Client: What is the target?

Consultant: It is RimI from Eubacteriales, an enzyme that acetylates ribosomal protein S18. The site spans helix, strand and loop residues.

Client: The target sequence is: MKIKEQQYTLPTGEIVTIKSAGPEDAEKVKLLRETTARETHFMAREPEDGQMNIDRLTEGLKMFEESDKSFMVNAYFGDELVGDLGVALLRPHIKYLHRAYLGMSILQKYTGMGLGSAMMKIALEQARANGFEQVELGVFSDNERAQALYKKFGFKEYGKQPRAFKLQDGTYRDEIIMVNIFE

The starting design, a 64-residue minibinder, is: MRTYTEEELKEIARNVRKIMFLKGISVEDVEDVLKEMVRDYVSEIEPNDFTDEDVAFIVSELKQ

The two are predicted to dock like this:
Amino acid sequence: MKIKEQQYTLPTGEIVTIKSAGPEDAEKVKLLRETTARETHFMAREPEDGQMNIDRLTEGLKMFEESDKSFMVNAYFGDELVGDLGVALLRPHIKYLHRAYLGMSILQKYTGMGLGSAMMKIALEQARANGFEQVELGVFSDNERAQALYKKFGFKEYGKQPRAFKLQDGTYRDEIIMVNIFE
Amino acid sequence: MRTYTEEELKEIARNVRKIMFLKGISVEDVEDVLKEMVRDYVSEIEPNDFTDEDVAFIVSELKQ
């Protein structure tokens, strides 16, 4: 499904449009995700994993658009995609229809400006409206900024996968698994 | 133990693809890795209900 289009004003006075990316935005999603993979080690992909497949991104965005409960929350400054967030039904079975998974990334240039909080607020409000009762995510154990944002919105750690990520320098990072159970 | 139809397995594959999309996981990964990922995913739905053939079908749908 597509969310209601909204605007967010950055501390700089610049206006960001928040809406759902569609299949037509696949090149912009590719650019954002390849850029964030170069900016930090907090993404699953490394630049050395190769270029992201545009047809797969197009298909993925179409699946979110056609879903009744899953959605994208994307931030645009002019024509540039600067923030990417998605919420998906965790499993398509009756016992699981109340559970969602969330992933997000923001260009480093736009971090620390309240944009992540605005996107998260919209995402959780929409998840609640869609009938979800909880949302879960994974985060690198050394990604303190992301963990602080998630904790601010009520996410709590409930698990850890030890040594979930091996960095190219041979060091390891754990994955922290967090959940926000509404109310 | 329940038998899953092709349509039920396709619905599972569509949802797995959405989760992979959010995690940034590629379907071009080694097939054995995809099989184990799918096996872990479906085991949380119904332990012991999914055959190796069901898992292979889901993996094939992910690659479509």
């Amino acid at each position: 499904m597509k969310i209601k289009e909204q605007q967010y004003t950055l501390p700089t006075g610049e206006i960001v449009t928040i809406k759902s990316a569609g299949p037509e935005d696949a090149e912009k999603v590719k650019l954002l995700r390849e850029t964030t993979a170069r900016e930090t080690h907090f993404m699953a992909r490394e630049p050395e994993d190769g270029q992201m497949n545009i047809d797969r991104l197009t298909e993925g965005l179409k699946m979110f658009e056609e879903s009744d409960k899953s959605f994208m929350v994307n931030a645009y400054f002019g024509d540039e995609l600067v923030g990417d967030l998605g919420v998906a039904l965790l499993r398509p079975h009756i016992k699981y229809l109340h559970r969602a998974y969330l992933g997000m990334s923001i260009l480093q240039k736009y971090t620390g400006m309240g944009l992540g909080s605005a996107m998260m607020k919209i995402a959780l409000e929409q998840a609640r409206a869609n009938g979800f009762e909880q949302v879960e995510l994974g985060v690198f154990s050394d990604n303190e900024r992301a963990q602080a944002l998630y904790k601010k919105f009520g996410f709590k750690e409930y698990g850890k996968q030890p040594r979930a990520f091996k960095l190219q320098d041979g060091t390891y990072r754990d994955e922290i698994i967090m959940v926000n159970i509404f109310e | 133990m329940r038998t899953y139809t092709e349509e039920e397995l396709k619905e599972i594959a569509r949802n797995v693809r959405k989760i992979m999309f959010l995690k940034g996981i590629s379907v071009e990964d080694v097939e054995d890795v995809l099989k184990e990922m799918v096996r872990d995913y479906v085991s949380e739905i119904e332990p012991n209900d999914f055959t190796d053939e069901d898992v292979a079908f889901i993996v094939s749908e992910l690659k479509q």

Consultant: Its first helix makes most of the contacts. All structures and binding effects here come from computation, not measurement. Swaps are always in the binder, and the residues they touch are the target's. Each variant is compared with its parent, the best design so far.

Client: Take R14E, K18Q, L22E and E28V. Arg14 and Lys18 lie against target Met63, Lys18 and Leu22 against Phe64, and Leu22 also against Gly86, Val87, Ala88 and Tyr101. Glu28 pairs with Arg56.

Consultant: This variant is predicted to diminish binding sharply, and no reliable pose emerges. Burying a charge in Leu22's greasy patch is a plausible cause, though any of the four could contribute.

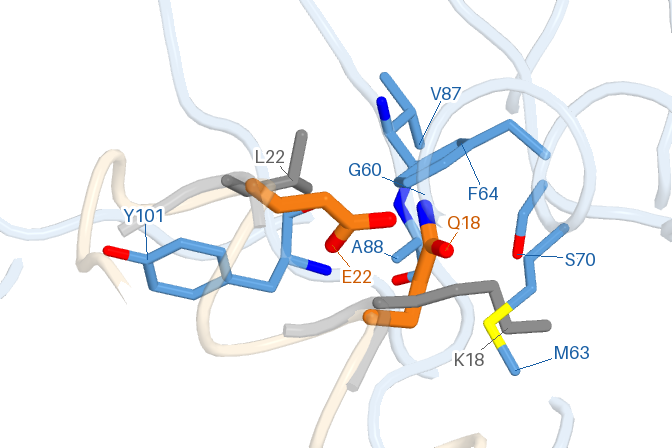
L22E and K18Q laid onto the parent's pose near Met63, Phe64 and Tyr101, with old side chains gray, new ones orange and target residues blue. In every panel, a dashed line is a polar contact in that particular model; the description keeps to bonds found in a majority of the models.

Client: What about R17Y alone? Arg17 rests on target Met63 and forms a salt bridge with Glu59, close to Arg56.

Consultant: It is predicted to boost binding, so this becomes the parent. Tyr17 hydrogen-bonds to the Arg56 backbone and lies across Glu59, Gly60 and Met63, while binder Lys18 gains a hydrogen bond to Ser67. A neutral ring probably relieves repulsion from Arg56 and covers the helix better.

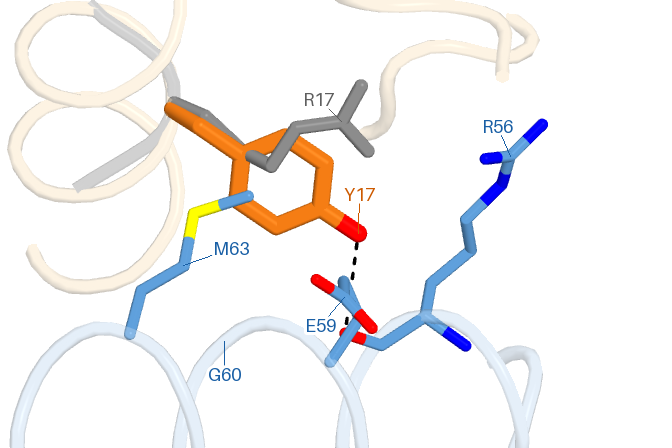
R17Y beside target Arg56, Glu59, Gly60 and Met63.

Client: And F21M, G24H, E28S and I45V? Phe21 sits among target Arg33, Leu57, Gly60, Leu61, Phe64 and Met72. Gly24 grazes Arg45, Glu28 pairs with Arg56, and Ile45 contacts Arg91 and His93.

Consultant: Together they are predicted to diminish binding. Met21 misses Leu57 and Met72, and Ser28 gives up the salt bridge. Those losses seem to outweigh His24 reaching Arg33 and Val45 reaching Tyr96.

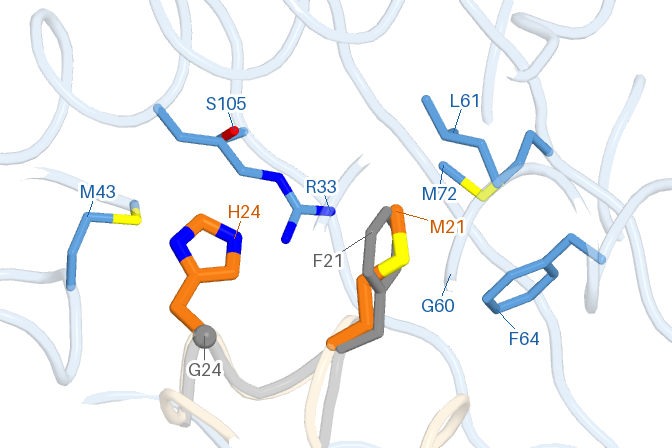
F21M and G24H with target Arg33, Leu61, Phe64 and Met72.

Client: How about R2Q, I12T, K23E and G24Q? Arg2 has no lasting contact, Ile12 and Gly24 brush target Pro92 and Arg45 respectively, and Lys23 leans on Tyr101.

Consultant: The prediction is diminished binding. Glu23 adds a hydrogen bond to Tyr101, Gln24 meets Arg33, and Thr12 skims Pro92 and His93, so the contacts don't explain the decline.

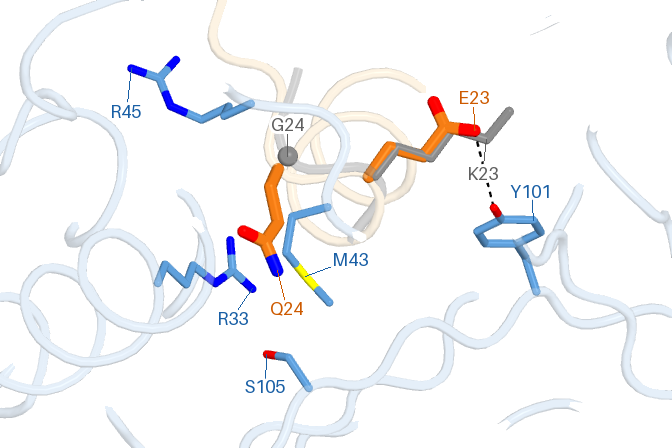
K23E and G24Q near target Arg33, Arg45 and Tyr101.

Client: Consider Y17G, K18L, Y41F and D49G. Tyr17 covers the target helix, Lys18 touches Met63, Phe64 and Ser67, and Tyr41 bonds to Leu90 and Arg91 beside Pro92. Asp49 has no steady partner.

Consultant: Binding is predicted to diminish. Gly17 hardly reaches Met63, Leu18 loses the Ser67 bond, and Phe41 keeps only its packing against Arg91. Removing Tyr17's ring is a likely cost, and glycine also tends to destabilize helices.

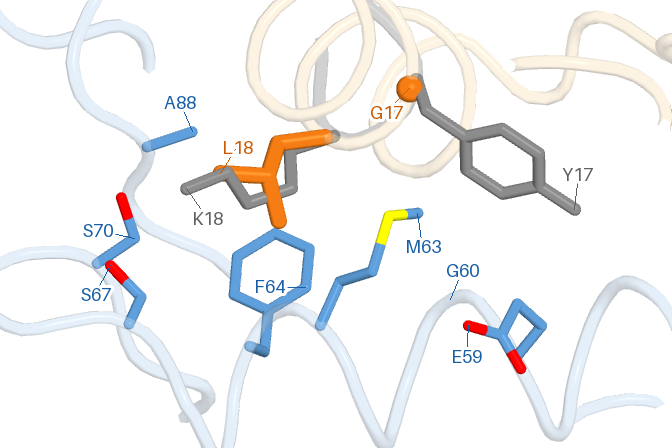
K18L and Y17G facing target Glu59, Met63, Phe64 and Ser67.

Client: What of N15A, K18M, Y41F and E53D? Asn15 hydrogen-bonds to the backbone of target Leu89 and Leu90, Lys18 and Tyr41 sit as before, and Glu53 has no stable contact.

Consultant: The set is predicted to boost binding, and all four carry forward. Several hydrogen bonds go, and Ala15 only brushes Leu90 and Pro92. But Met18 stays on Met63 and Phe64, and binder Tyr17 and Ile19 gain packing on Arg56 and Leu90 respectively. A less polar face may be cheaper to bury, though no single swap can take the credit.

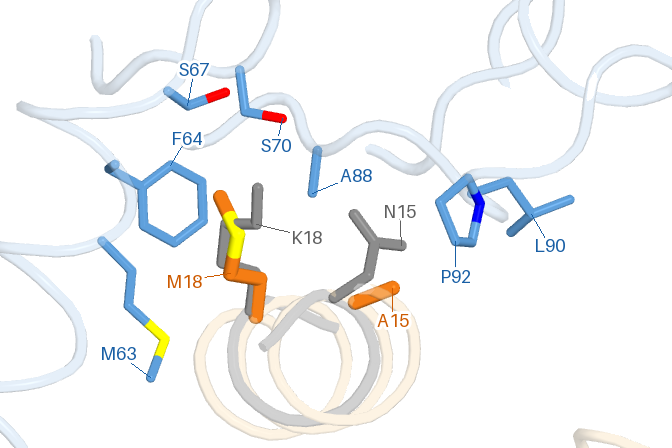
K18M and N15A near target Met63, Phe64, Leu90 and Pro92.

Client: What does F21E do by itself? Phe21 occupies the pocket lined by target Leu57, Leu61, Phe64 and Met72.

Consultant: It is predicted to diminish binding greatly. Glu21 forms a salt bridge with Arg33 but abandons the pocket, and binder Asp29 loses its bridge to Arg45. A charge pair apparently cannot replace that hydrophobic packing.

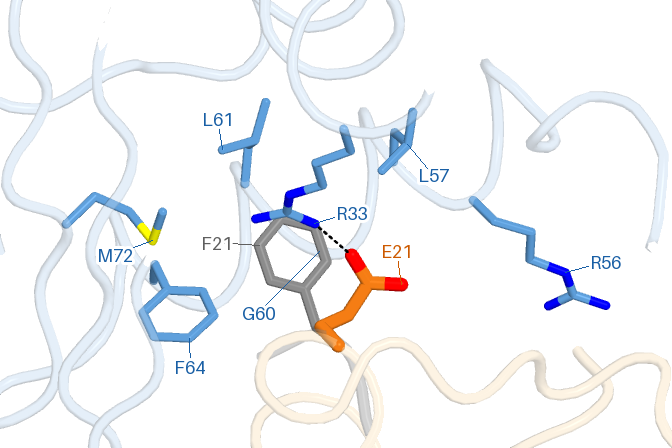
F21E with target Arg33, Leu57, Leu61, Phe64 and Met72.

Client: And I12S alone? Ile12 rests against target His93.

Consultant: Predicted binding diminishes steeply. Ser12 scarcely touches Pro92 and His93, and binder Asp29 again parts from Arg45. Isoleucine's bulk may brace the helix against this loop, which would make a modest contact matter.

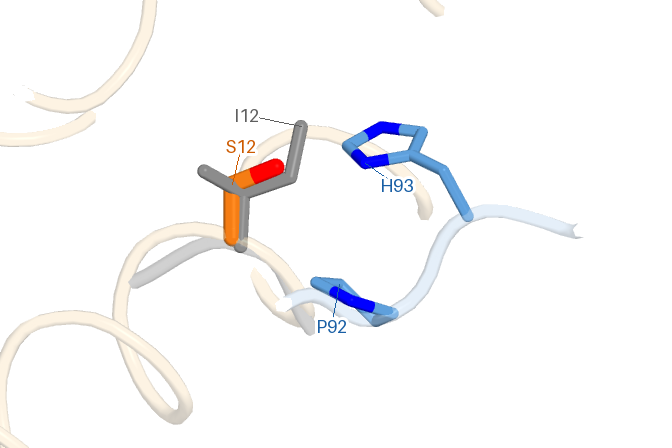
I12S beside target Pro92 and His93.

Client: Take F21V, K23E, D29E and K63R. Phe21 fills its pocket, Lys23 contacts target Tyr101, Asp29 pairs with Arg45, and Lys63 has a backbone hydrogen bond with Arg56.

Consultant: These are predicted to diminish binding severely. Val21 packs only against Met52 and Phe64, and Glu29 misses Arg45. Glu23 bonds to Tyr101, and binder Arg63 keeps the backbone bond. Valine is probably too short for the pocket.

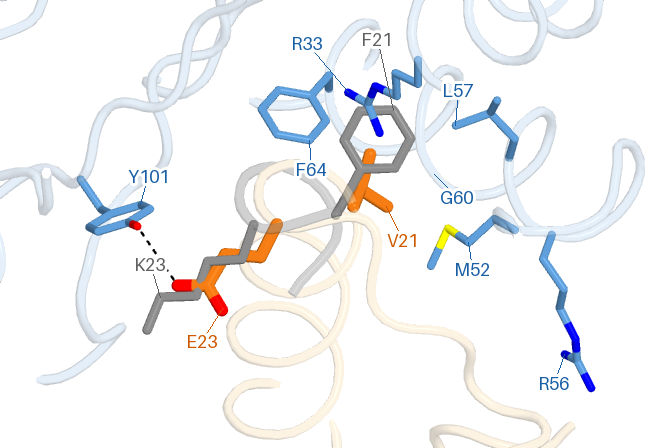
F21V and K23E near target Arg33, Met52, Phe64 and Tyr101.

Client: How do A15D, M18Y, I19V and K23N fare? Ala15 skims target Leu90 and Pro92, Met18 lies on Met63 and Phe64, Ile19 meets Leu90 and Tyr101, and Lys23 also meets Tyr101.

Consultant: They are predicted to diminish binding drastically, with no trustworthy pose to inspect. Aspartate may be poorly tolerated against the Leu90 loop, but the causes cannot be separated.

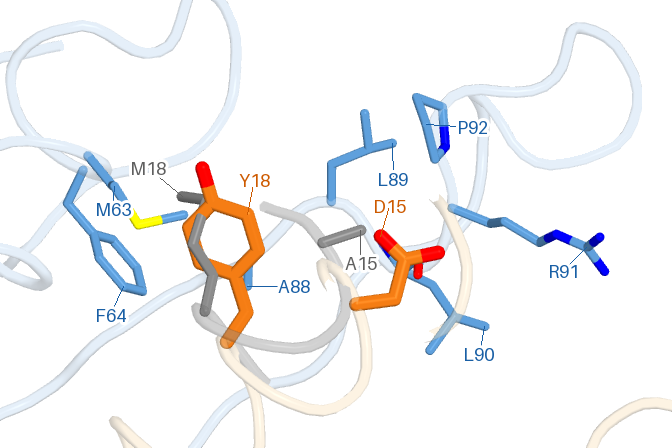
M18Y and A15D with target Met63, Phe64, Leu90 and Pro92.

Client: What about just A15R, where alanine lightly touches target Leu90 and Pro92?

Consultant: That swap is predicted to diminish binding. Arg15 does pack against Leu89 and Pro92, but its length and charge may be awkward in a space that suits a small residue.

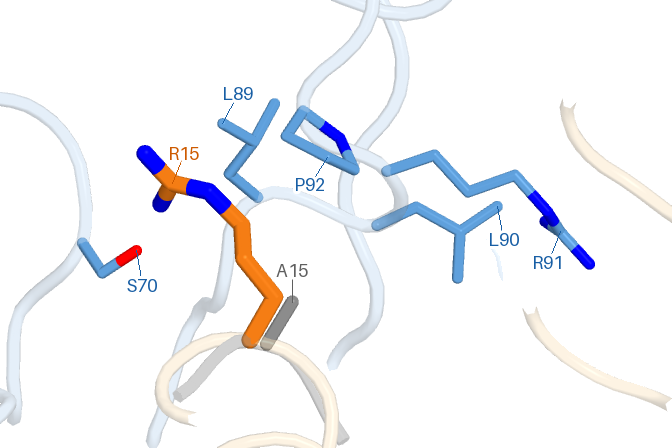
A15R beside target Leu89, Leu90 and Pro92.

Client: Consider R14L, Y17T, G24Q and I45N. Arg14 touches target Met63, Tyr17 spans Arg56 to Met63, Gly24 grazes Arg33, Arg45 and Met52, and Ile45 contacts Arg91 and His93.

Consultant: The variant is predicted to diminish binding heavily. Leu14 holds Met63 and Gln24 meets Arg33, but Thr17 retains only Met63, and Asn45 touches only Tyr96. Binder Glu44 also loses packing on Arg91 and its bond to Tyr96. Two separate patches seem to loosen at once.

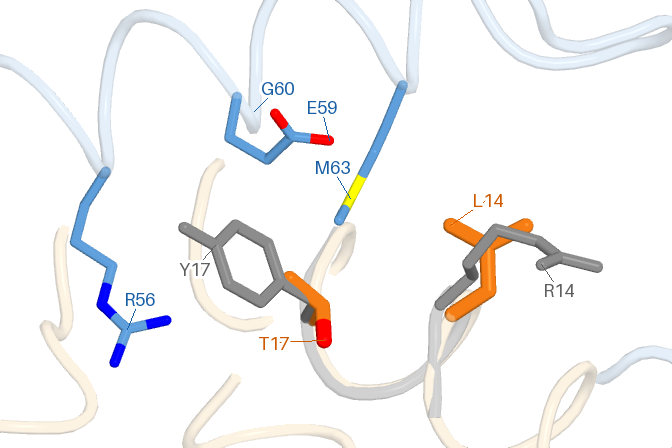
Y17T and R14L facing target Arg56, Glu59, Gly60 and Met63.

Client: And I12V, A15N, Y17G and M18L? Ile12 rests on target His93, Ala15 brushes Leu90 and Pro92, Tyr17 covers the helix, and Met18 meets Met63 and Phe64.

Consultant: Here binding is predicted to diminish markedly. Asn15 recovers a hydrogen bond to Leu89, and Leu18 keeps both partners, but Val12 and Gly17 hardly touch the target. Lost bulk at those two positions would fit the earlier variants.

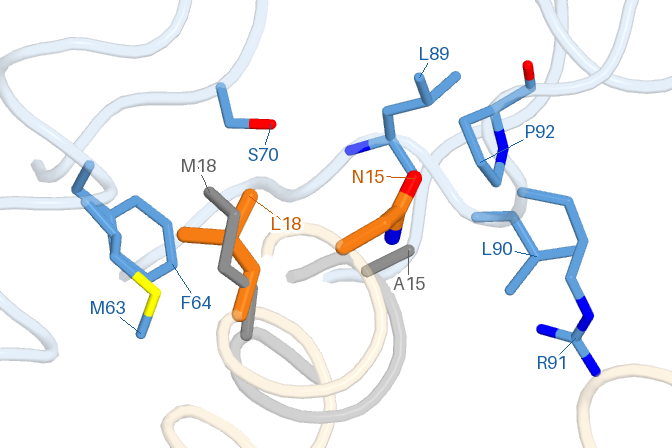
M18L and A15N near target Met63, Phe64, Leu89 and Pro92.

Client: What of I12V, F21Y, E44L and I45L? Ile12 contacts target His93, Phe21 fills its pocket, Glu44 forms a salt bridge with Arg91, and Ile45 lies on Arg91 and His93.

Consultant: The prediction is greatly diminished binding. Tyr21 keeps every pocket contact and Leu45 adds Tyr96, but Leu44 cannot form the salt bridge and Val12 only grazes the loop. Those losses could be responsible, as could burying tyrosine's hydroxyl.

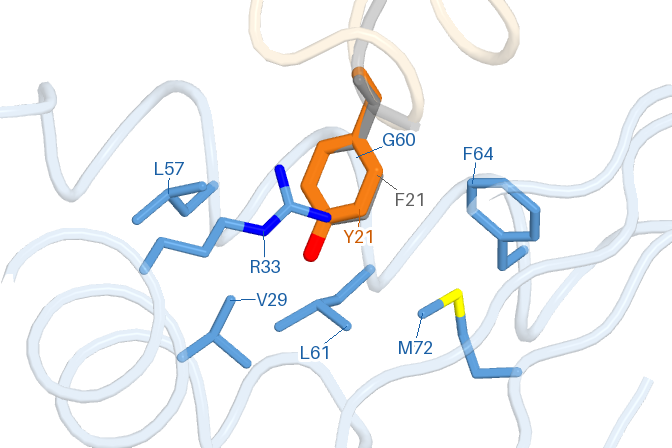
F21Y among target Arg33, Leu57, Leu61, Phe64 and Met72.

Client: How about R14N, F21L, V27S and E28D? Arg14 touches target Met63, Phe21 is in its pocket, and Val27 and Glu28 lie against Arg56, Glu28 with a salt bridge.

Consultant: They are predicted to diminish binding by a wide margin. Asn14 keeps Met63, but Leu21 packs only against Leu57 and Gly60. Ser27 scarcely meets Arg56 and Asp28 misses it. The shorter side chains probably underfill the pocket and release that arginine.

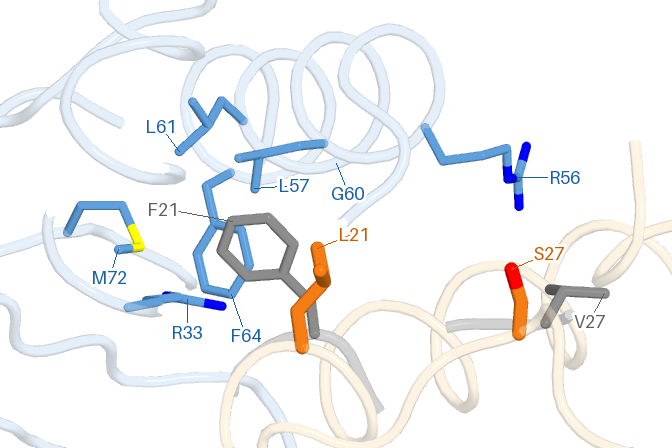
F21L and V27S near target Arg56, Leu57, Gly60 and Phe64.

Client: Take V16M, V33I, K35P and L62M. Val16, Val33 and Lys35 have no lasting target contact, and Leu62 has a backbone hydrogen bond with Arg56.

Consultant: This combination is predicted to boost binding and becomes the parent. Met62 keeps that bond, and the other three still have no steady contact. Binder Phe41 gains a backbone bond with Arg91, while Leu22 loses Ala88 and Val27 slackens on Arg56. The contacts don't explain the gain, which might come from the binder's own fold.

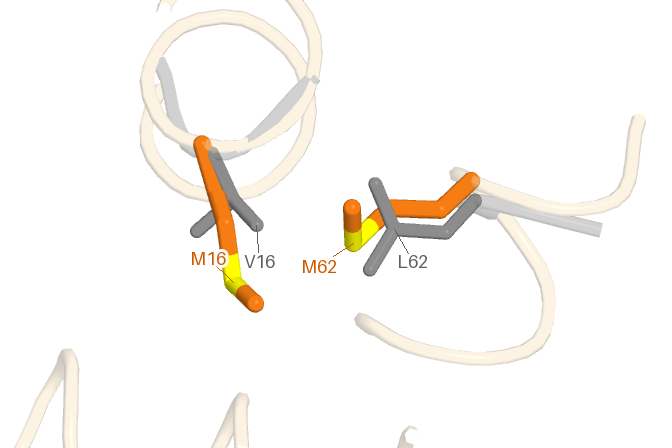
L62M and V16M, with no target residue close enough to be drawn.

Client: And Y17F, M18Y, V27I and E28S? Tyr17 bonds to target Arg56, Met18 lies on Met63 and Phe64, Val27 brushes Arg56, and Glu28 pairs with it.

Consultant: Binding is predicted to diminish sharply. Tyr18 adds Ala88 and a hydrogen bond to the Met63 backbone, but Phe17, Ile27 and Ser28 all lose Arg56. Letting go of that arginine is a likely cause.

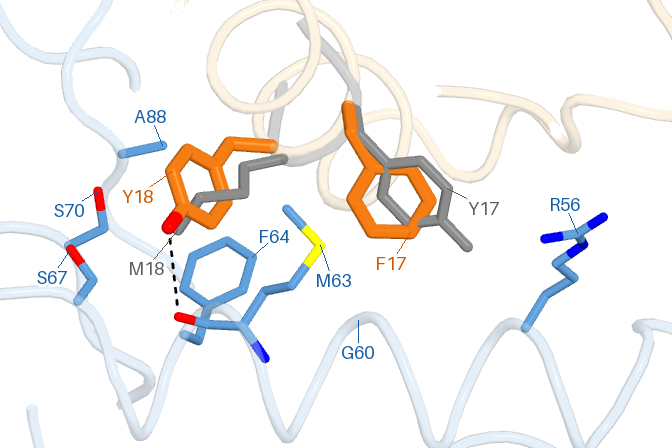
M18Y and Y17F near target Arg56, Met63, Phe64 and Ala88.

Client: Which design is best overall?

Consultant: The one combining R17Y, N15A, K18M, Y41F, E53D, V16M, V33I, K35P and L62M. It has a confidently modelled interface and is predicted to bind far better than the start. Its sequence is: MRTYTEEELKEIARAMYMIMFLKGISVEDVEDILPEMVRDFVSEIEPNDFTDDDVAFIVSEMKQ

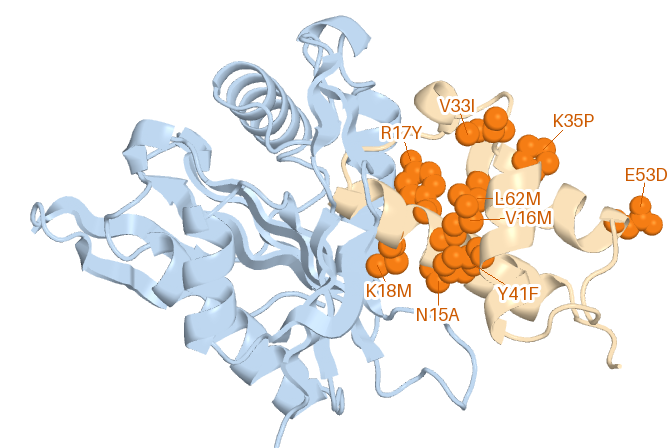
The final complex, with the target pale blue, the binder pale orange and side chains that differ from the start as orange spheres.

Client: So what does this target want from a binder?

Consultant: The predictions favor a largely hydrophobic first helix. Binder Phe21 fills the pocket of target Leu57, Leu61, Phe64 and Met72, while Tyr17 covers the helix and bonds to Arg56. Ile12 supplies bulk against His93, and a small Ala15 sits by Pro92. Single swaps support those four choices.

With less direct evidence, they favor nonpolar Met18, Ile19 and Leu22 against target Met63, Phe64, Leu90 and Tyr101, and Phe41 and Ile45 against Arg91. Around the edge, binder Glu28, Asp29 and Glu44 pair with target Arg56, Arg45 and Arg91 respectively.

They argue against charge in the hydrophobic patches, smaller side chains at binder positions 12, 17 and 21, arginine at 15 or 17, and giving up packing to gain a polar contact.